A lysine in a loop of the target, a DUF1971 domain-containing protein from Alphaproteobacteria, meets both chains of the starting antibody Fv.

Target: MLNTFPNNLVRYSETSVFNEDTVPEGLQRNHKTKPGVWAKAVVTRGSIDYILEDTPEDVLRVDAGNFALIEPEVPHHVRVTGEVTFQLEFYRAQNT

Starting design: VH: QVQLQESGPGLVKPSQTLSLTCSFSGFSDSFSSIDIGWIRQPSGKGLEWLAHIDSSGMTDYNPSLKSRLTISKDTSKNQVSLKITSVTAADTAVYFCAREVPYISAFLDWGQGTLVTVSS VL: DIQMTQSTSSLSASVGDRVTITCRASQDIRYFLSWYQQKPGKAVKLLIYYDDRLNSGVPSRFSGSGSGTDYTLTISSLQQEDFATYFCLQTSGFSSTFGQGTKLEIK

Modelled complex:
């Protein structure tokens, strides 16, 4: 069961809005966020597939109006199979 | 396309505070947020990461230098500043600013560097 | 604090040689190793990120390999413009660390 998004996170960074032609190759290959960094892949048109490298058979399809929650240090990739509009938002705990 | 430029005092006397500014421009829609790090290089030596500030204003510092460093940003001027207090000759170096891209976790764009000499 | 070691400080080679430069981390940094090229008078250039991903515009003769704590930058056929100093960097946390650098000199 996926844990809830922690209450003490703030959005500290974001990407431009991507489409099927502009999505970075690096997002579509195995990668992960740094320790303590959460992300949301927010879809506004079309869909993406969000795939965990440890369970690649469990494809999460994320449709417009929804997001994939990306937990710290979890190896994953995004797969784009059609027209899409989405953006990444990055979150970390506010600290001193 | 993306441009960063350091400016600094050139010469600073020991025990004073060194102040540096990184000015940045030329960003496209693909880079909606700016994470800036400072790196220095003493003559004939390697690169040393000093500090980082993200687009939300959160900061991180090299632990060995943290007590002497302050990084800040002025979003209205597209500038990031670094201060180093109580400087010594060991702080003589070329100082670079560079943009870190979160989704690649690497410094993609670098300034040309500015030399700062600490001398009496 | 994660330490990065480039045990070779300088390396002499000829045009056409295959060159390898190594970098070792004090702990597992997989996914967070990048390589940089520095030449006098030029901005530092990102070559490789995420251990083995070639940055856009970097010639295909450059490649990265390794995992965990041991990483290698390879130049498959050295060109005149490749004589430079090469640095590895870890970014696995919010505190980053460079290796000491390896200067690649013409023989």
């Amino acid at each position: 069961m996926l844990n809830t998004f922690p209450n003490n996170l703030v959005r500290y960074s974001e990407t431009s809005v991507f489409n099927e032609d502009t999505v970075p190759e690096g997002l579509q290959r195995n990668h992960k966020t740094k320790p303590g960094v959460w992300a949301k892949a927010v879809v506004t048109r079309g869909s993406i597939d969000y795939i965990l490298e440890d369970t690649p058979e469990d494809v999460l399809r994320v449709d417009a109006g929804n997001f994939a929650l990306i937990e710290p240090e979890v190896p994953h990739h995004v797969r784009v199979t059609g027209e899409v509009t989405f953006q990444l938002e990055f979150y970390r705990a506010q600290n001193t | 396309q993306v441009q960063l430029q350091e400016s600094g005092p050139g010469l600073v006397k020991p025990s004073q505070t060194l102040s540096l500014t990184c000015s940045f421009s030329g960003f496209s829609d693909s880079f909606s947020s700016i994470d800036i790090g400072w790196i220095r290089q003493p003559s004939g030596k390697g690169l040393e990461w000093l500090a980082h500030i993200d687009s939300s204003g959160m900061t991180d510092y090299n632990p060995s230098l943290k007590s002497r460093l302050t990084i800040s940003k002025d979003t209205s001027k597209n500038q990031v500043s670094l201060k180093i207090t109580s400087v010594t000759a060991a702080d003589t170096a070329v100082y670079f600013c560079a943009r870190e891209v979160p989704y690649i976790s690497a410094f993609l764009d670098w300034g040309q560097g500015t030399l700062v000499t600490v001398s009496s | 604090d994660i330490q990065m070691t480039q045990s070779t400080s300088s390396l002499s080679a000829s045009v056409g040689d295959r060159v390898t430069i190594t970098c070792r981390a004090s702990q597992d940094i997989r996914y967070f190793l990048s390589w940089y090229q520095q030449k006098p008078g030029k901005a530092v250039k990102l070559l490789i990120y995420y251990d083995d991903r070639l940055n856009s515009g970097v010639p295909s003769r450059f490649s990265g390999s390794g995992s965990g704590t041991d990483y290698t930058l390879t130049i498959s056929s050295l060109q005149q413009e490749d004589f430079a100093t090469y640095f590895c960097l870890q970014t696995s946390g919010f505190s980053s660390t460079f290796g000491q650098g390896t200067k690649l000199e013409i023989k």

That lysine, Lys34, forms a salt bridge with VH Glu100 and a hydrogen bond with the backbone of VL Gly93. Binder residues are labelled VH or VL, and all others belong to the target. Numbering runs sequentially along each chain. All structures and changes in binding here are computed, not measured.

## Step 1: VH 102

Changing VH proline 102 to valine raises predicted affinity, and the variant becomes the working design. This CDR-H3 position still rests against Phe90, while VH Tyr103 gains Leu27 and VH Glu100 loses its salt bridge. Removing proline's constraint may let the loop settle better onto these hydrophobic residues.

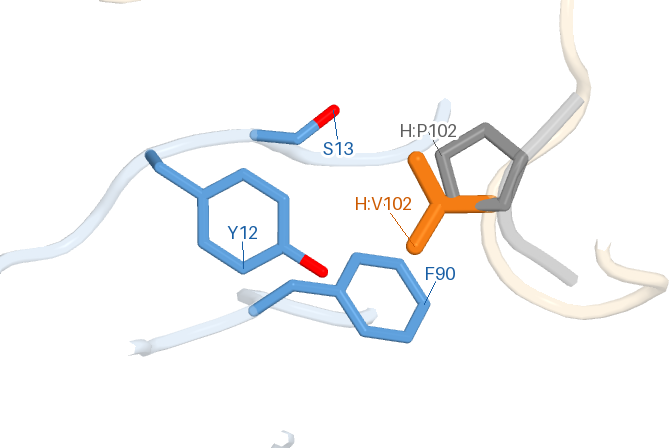
VH proline 102 to valine near Tyr12 and Phe90, with the old side chain gray, the new one orange and target residues blue. These views use one predicted model apiece and draw its polar contacts as dashes; some don't hold up in repeat predictions, and the text doesn't count them.

## Step 2: VH 56

VH serine 56 to aspartate leaves predicted affinity about level, so serine stays. In CDR-H2, aspartate keeps the backbone hydrogen bond with Tyr12 and pairs with Arg11, but also approaches Glu14. Attraction and repulsion may cancel.

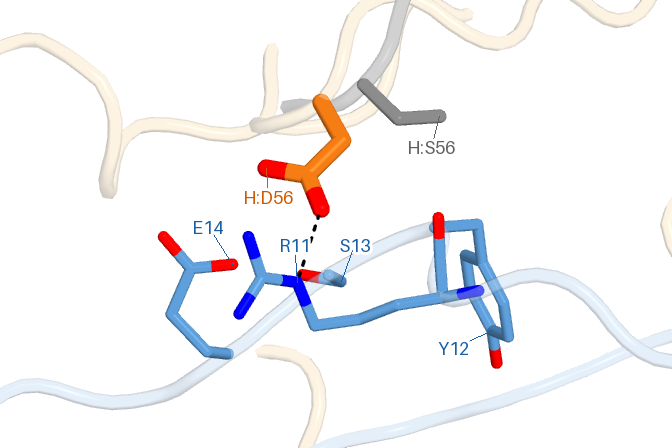
VH serine 56 to aspartate beside Arg11, Tyr12 and Glu14.

## Step 3: VL 94

VL phenylalanine 94 to glutamate is computed to be highly unfavorable and is dropped. The CDR-L3 ring lies against Lys34, Val37 and Arg92. The variant cannot be placed reliably, so its contacts are unknown, but a carboxylate plausibly makes poor cover for valine and the aliphatic stems of the basic residues.

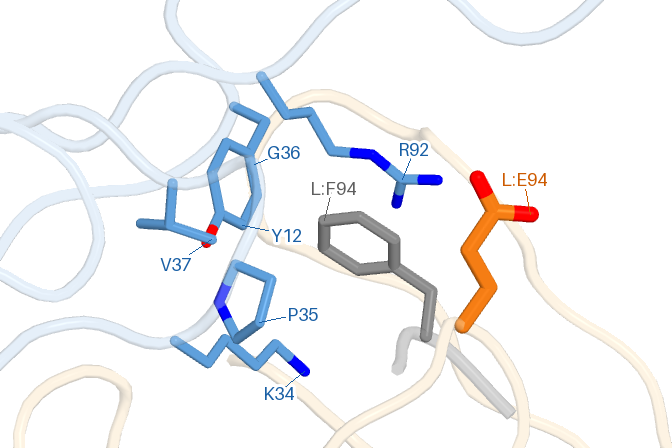
VL phenylalanine 94 to glutamate, overlaid on the earlier pose near Lys34, Val37 and Arg92.

## Step 4: VH 58 and VL 54

With VH methionine 58 to aspartate and VL leucine 54 to isoleucine, predicted affinity falls sharply, and neither is kept. The methionine contacts Val10, Arg92 and Gln94, whereas the leucine has no stable target contact. Lost methionine packing is a plausible cause, but the variant has no dependable pose and neither substitution is tested alone.

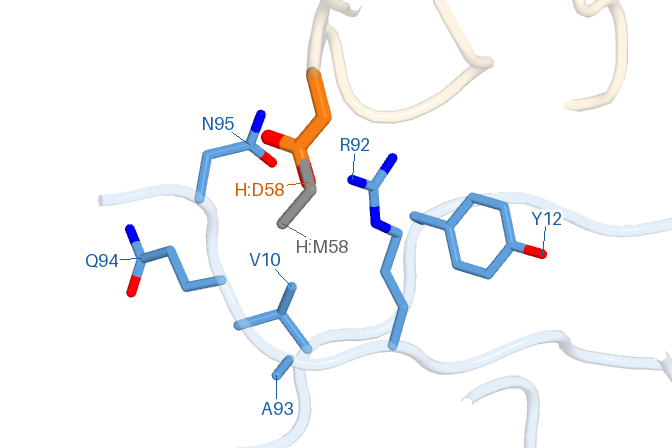
VH methionine 58 to aspartate, overlaid on the earlier pose near Val10, Arg92 and Gln94.

## Step 5: VL 30 and 50

Pairing VL arginine 30 to histidine with VL tyrosine 50 to tryptophan makes little difference by the score, and the working design stands. Histidine trades a salt bridge with Glu73 for contact with Pro35, and tryptophan leans on His31 in place of Lys32. These exchanges may balance.

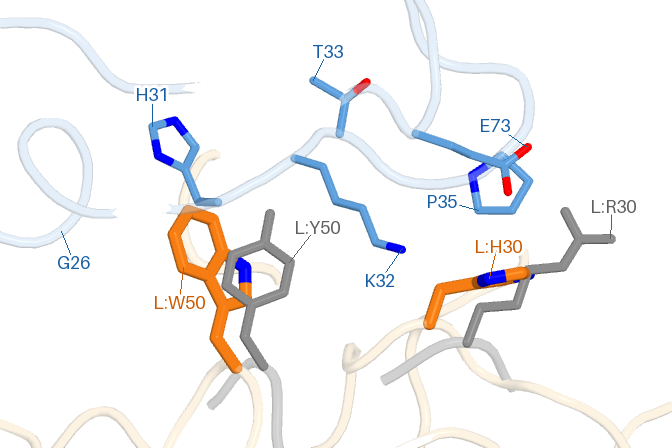
VL arginine 30 to histidine and VL tyrosine 50 to tryptophan, with His31, Lys32, Pro35 and Glu73.

## Step 6: VH 35 and VL 92

VH aspartate 35 to proline and VL serine 92 to valine are together computed to be favorable, and both carry forward. The proline gives up a hydrogen bond to Ser13, while valine sits against Pro35, which serine only grazed. Added nonpolar contact could explain the gain, though either substitution may contribute.

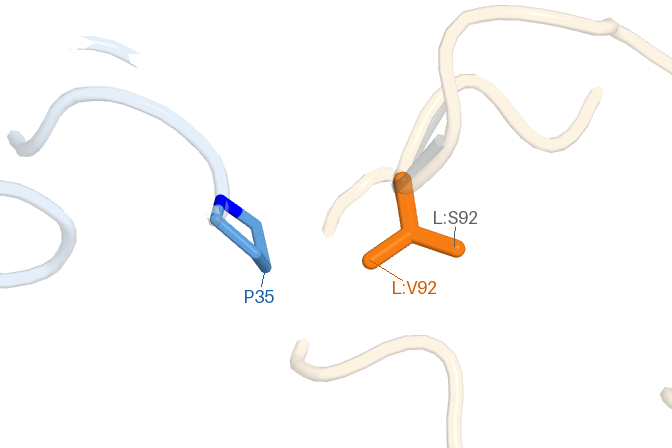
VL serine 92 to valine beside the target's Pro35.

## Step 7: VH 33

VH serine 33 to threonine is computed to be neutral and is not adopted. Threonine reaches Glu14 from CDR-H1, where serine has no lasting contact, and VH Asp60 gains a hydrogen bond to Asn95. The extra contacts bring no evident benefit.

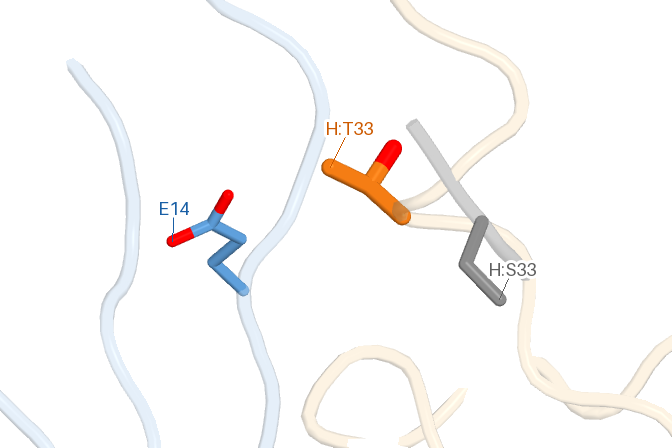
VH serine 33 to threonine beside Glu14.

## Step 8: VH 102 and VL 32

Combining VH valine 102 to glutamate with VL phenylalanine 32 to threonine is far inferior by the score, so both are discarded. Glutamate hydrogen-bonds to Tyr12 but puts a charge against Phe90. Threonine loses the ring's contacts from Lys32 through Pro35. Charge burial, lost packing or both may outweigh the salt bridges gained elsewhere.

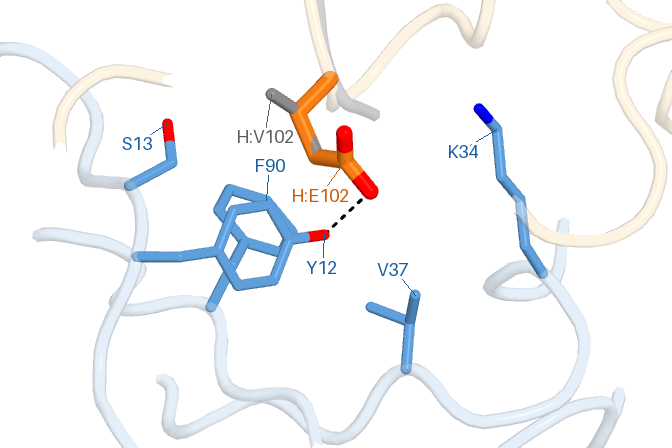
VH valine 102 to glutamate among Tyr12, Lys34 and Phe90.

## Step 9: VL 94

Substituting VL phenylalanine 94 to valine makes predicted affinity fall, and phenylalanine remains. Valine loses Lys34 and Val37 and hardly reaches Arg92. Taken with the glutamate result, this suggests that the position needs bulk as well as nonpolar character.

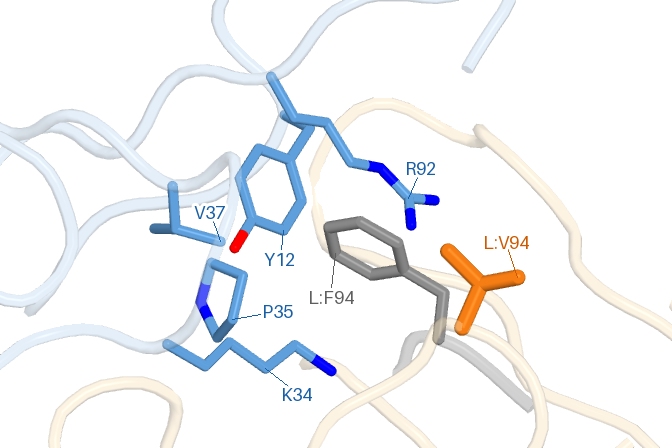
VL phenylalanine 94 to valine near Lys34, Val37 and Arg92.

## Step 10: VH 54, 55 and 102

VH aspartate 54 to isoleucine, serine 55 to histidine and valine 102 to leucine are jointly computed to be very unfavorable, and none is retained. Isoleucine stays on Tyr12 and histidine hydrogen-bonds to Ser13 and the Glu14 backbone, but leucine loses Phe90. That loss may matter, although the three effects cannot be separated.

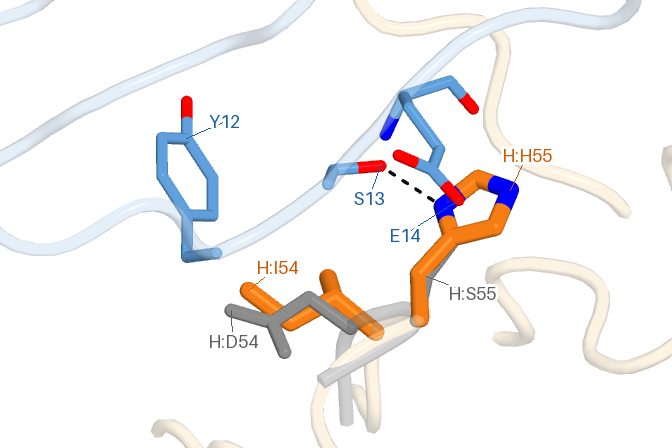
VH aspartate 54 to isoleucine and VH serine 55 to histidine along Tyr12, Ser13 and Glu14.

## Step 11: VH 54

VH aspartate 54 to tyrosine is superior by the score and joins the working design. Both side chains contact Tyr12, but an aromatic ring probably offers it a better surface. New hydrogen bonds, from VH Ser55 to Glu14 and from the VH Tyr103 backbone to His31, may also help.

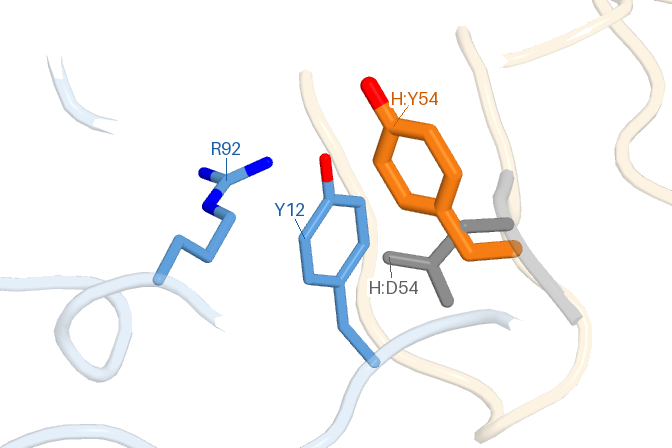
VH aspartate 54 to tyrosine with Tyr12 and Arg92.

## Step 12: VH 33

Repeated on this working design, VH serine 33 to threonine again leaves predicted affinity essentially unchanged, and serine stays. Threonine gains contact with Glu14, while the bond between VH Tyr103 and His31 disappears.

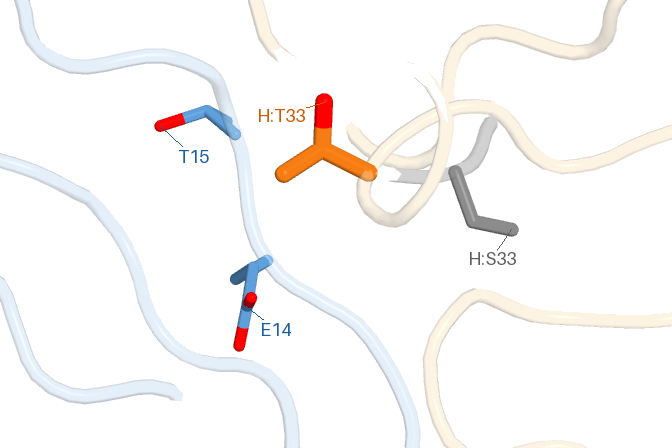
VH serine 33 to threonine near Glu14 and Thr15, with the old binder overlaid on the new pose.

## Step 13: VH 103, VL 32 and 50

With VH tyrosine 103 to alanine, VL phenylalanine 32 to leucine and VL tyrosine 50 to asparagine, predicted affinity falls steeply, and the set is rejected. Alanine gives up Thr15, Pro24 and Leu27 and only brushes Phe90. Leucine keeps just Lys34 and Pro35, and asparagine lets go of Lys32. Lost aromatic surface is the likely cause, with each ring's share unknown.

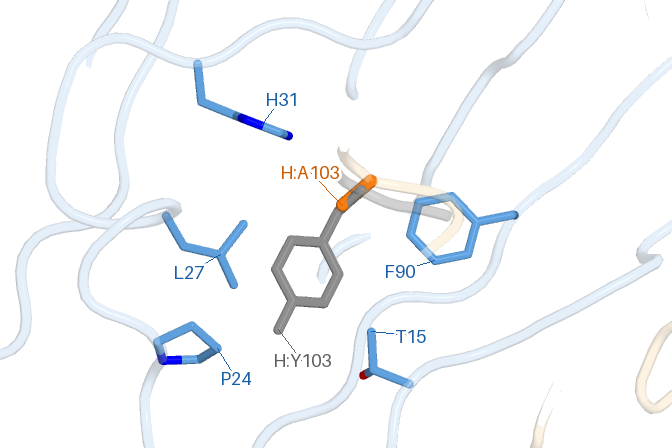
VH tyrosine 103 to alanine among Thr15, Pro24, Leu27 and Phe90.

## Step 14: VH 58

VH methionine 58 to isoleucine is about equal by the score, so methionine is kept. Isoleucine holds Tyr12 but loses Arg92. Elsewhere, VH Thr59 loses its backbone bond to Asn95 and VH Asp29 gains Ser16. A different nonpolar side chain seems tolerable here.

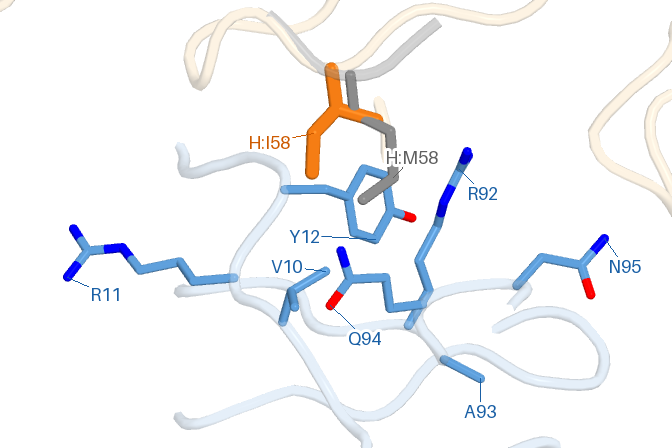
VH methionine 58 to isoleucine near Val10, Tyr12, Arg92 and Asn95.

## Step 15: VH 33 and 105, VL 30

On combining VH serine 33 to threonine, VH serine 105 to aspartate and VL arginine 30 to lysine, predicted affinity rises, and all three carry forward. Aspartate turns a glancing contact with Lys34 into a salt bridge, lysine preserves the pairing with Glu73, and threonine meets Glu14. Since threonine alone is neutral, the new salt bridge is an appealing explanation, but it is not isolated from the lysine substitution.

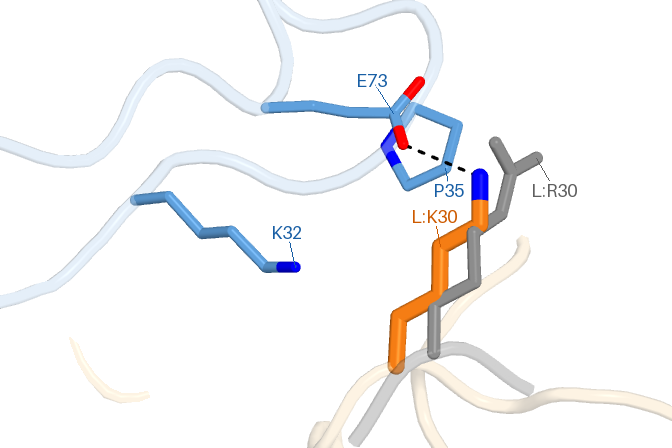
VL arginine 30 to lysine with the target's Lys32, Pro35 and Glu73.

## Step 16: VL 91

VL threonine 91 to alanine has no clear effect on predicted affinity and is set aside. Both residues hydrogen-bond to Lys34 through the backbone, which probably explains the tolerance.

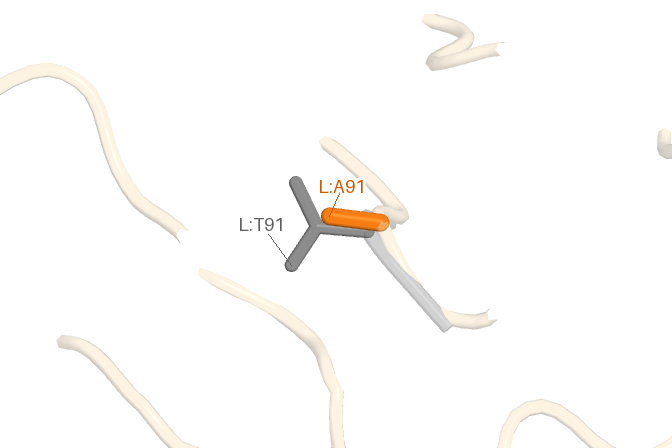
VL threonine 91 to alanine in close-up.

## Step 17: VL 93

VL glycine 93 to threonine is computed to be roughly neutral, and glycine remains. The backbone bond to Lys34 persists, and the added side chain finds no target partner.

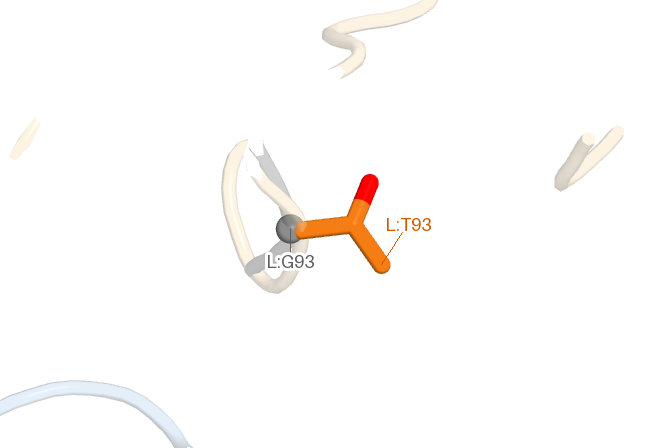
A close view of VL glycine 93 to threonine.

## The resulting design

The working design from step 15 is the best overall, far superior to the start by the score. It carries VH Thr33, Pro35, Tyr54, Val102 and Asp105, with VL Lys30 and Val92.

Final design: VH: QVQLQESGPGLVKPSQTLSLTCSFSGFSDSFSTIPIGWIRQPSGKGLEWLAHIYSSGMTDYNPSLKSRLTISKDTSKNQVSLKITSVTAADTAVYFCAREVVYIDAFLDWGQGTLVTVSS VL: DIQMTQSTSSLSASVGDRVTITCRASQDIKYFLSWYQQKPGKAVKLLIYYDDRLNSGVPSRFSGSGSGTDYTLTISSLQQEDFATYFCLQTVGFSSTFGQGTKLEIK

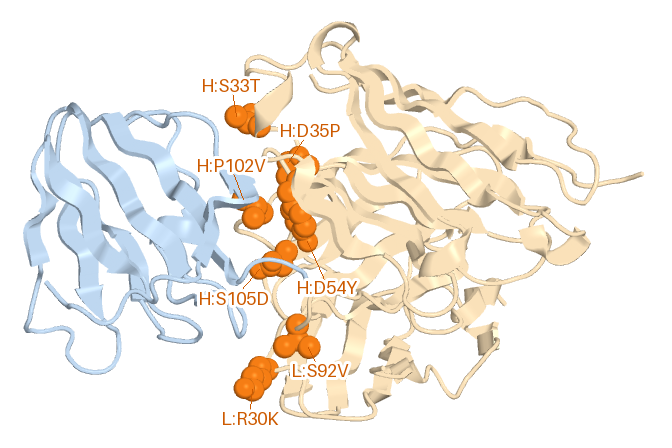
The final complex, with the target pale blue, the binder pale orange and side chains that differ from the start as orange spheres.

## What this target wants

The predictions favor aromatic side chains across the site: VL Phe94 against Lys34, Val37 and Arg92, and VH Tyr54 against Tyr12. Combined substitutions also point to VH Tyr103, which covers Thr15, Phe18, Pro24 and Leu27, and to VL Phe32 along Lys32 to Lys34. Between the rings, they favor nonpolar residues, with valine at VH 102 on Phe90, methionine or isoleucine at VH 58 and possibly valine at VL 92.

The favored design also matches charges, pairing VH Asp105 with Lys34, VH Asp60 with Arg92 and VL Lys30 with Glu73. VL 91 and 93 hold Lys34 through their backbones and accept the side chains tried. The predictions argue against shrinking the interface rings or placing an acid at VL 94, and less certainly against acids at VH 58 and 102.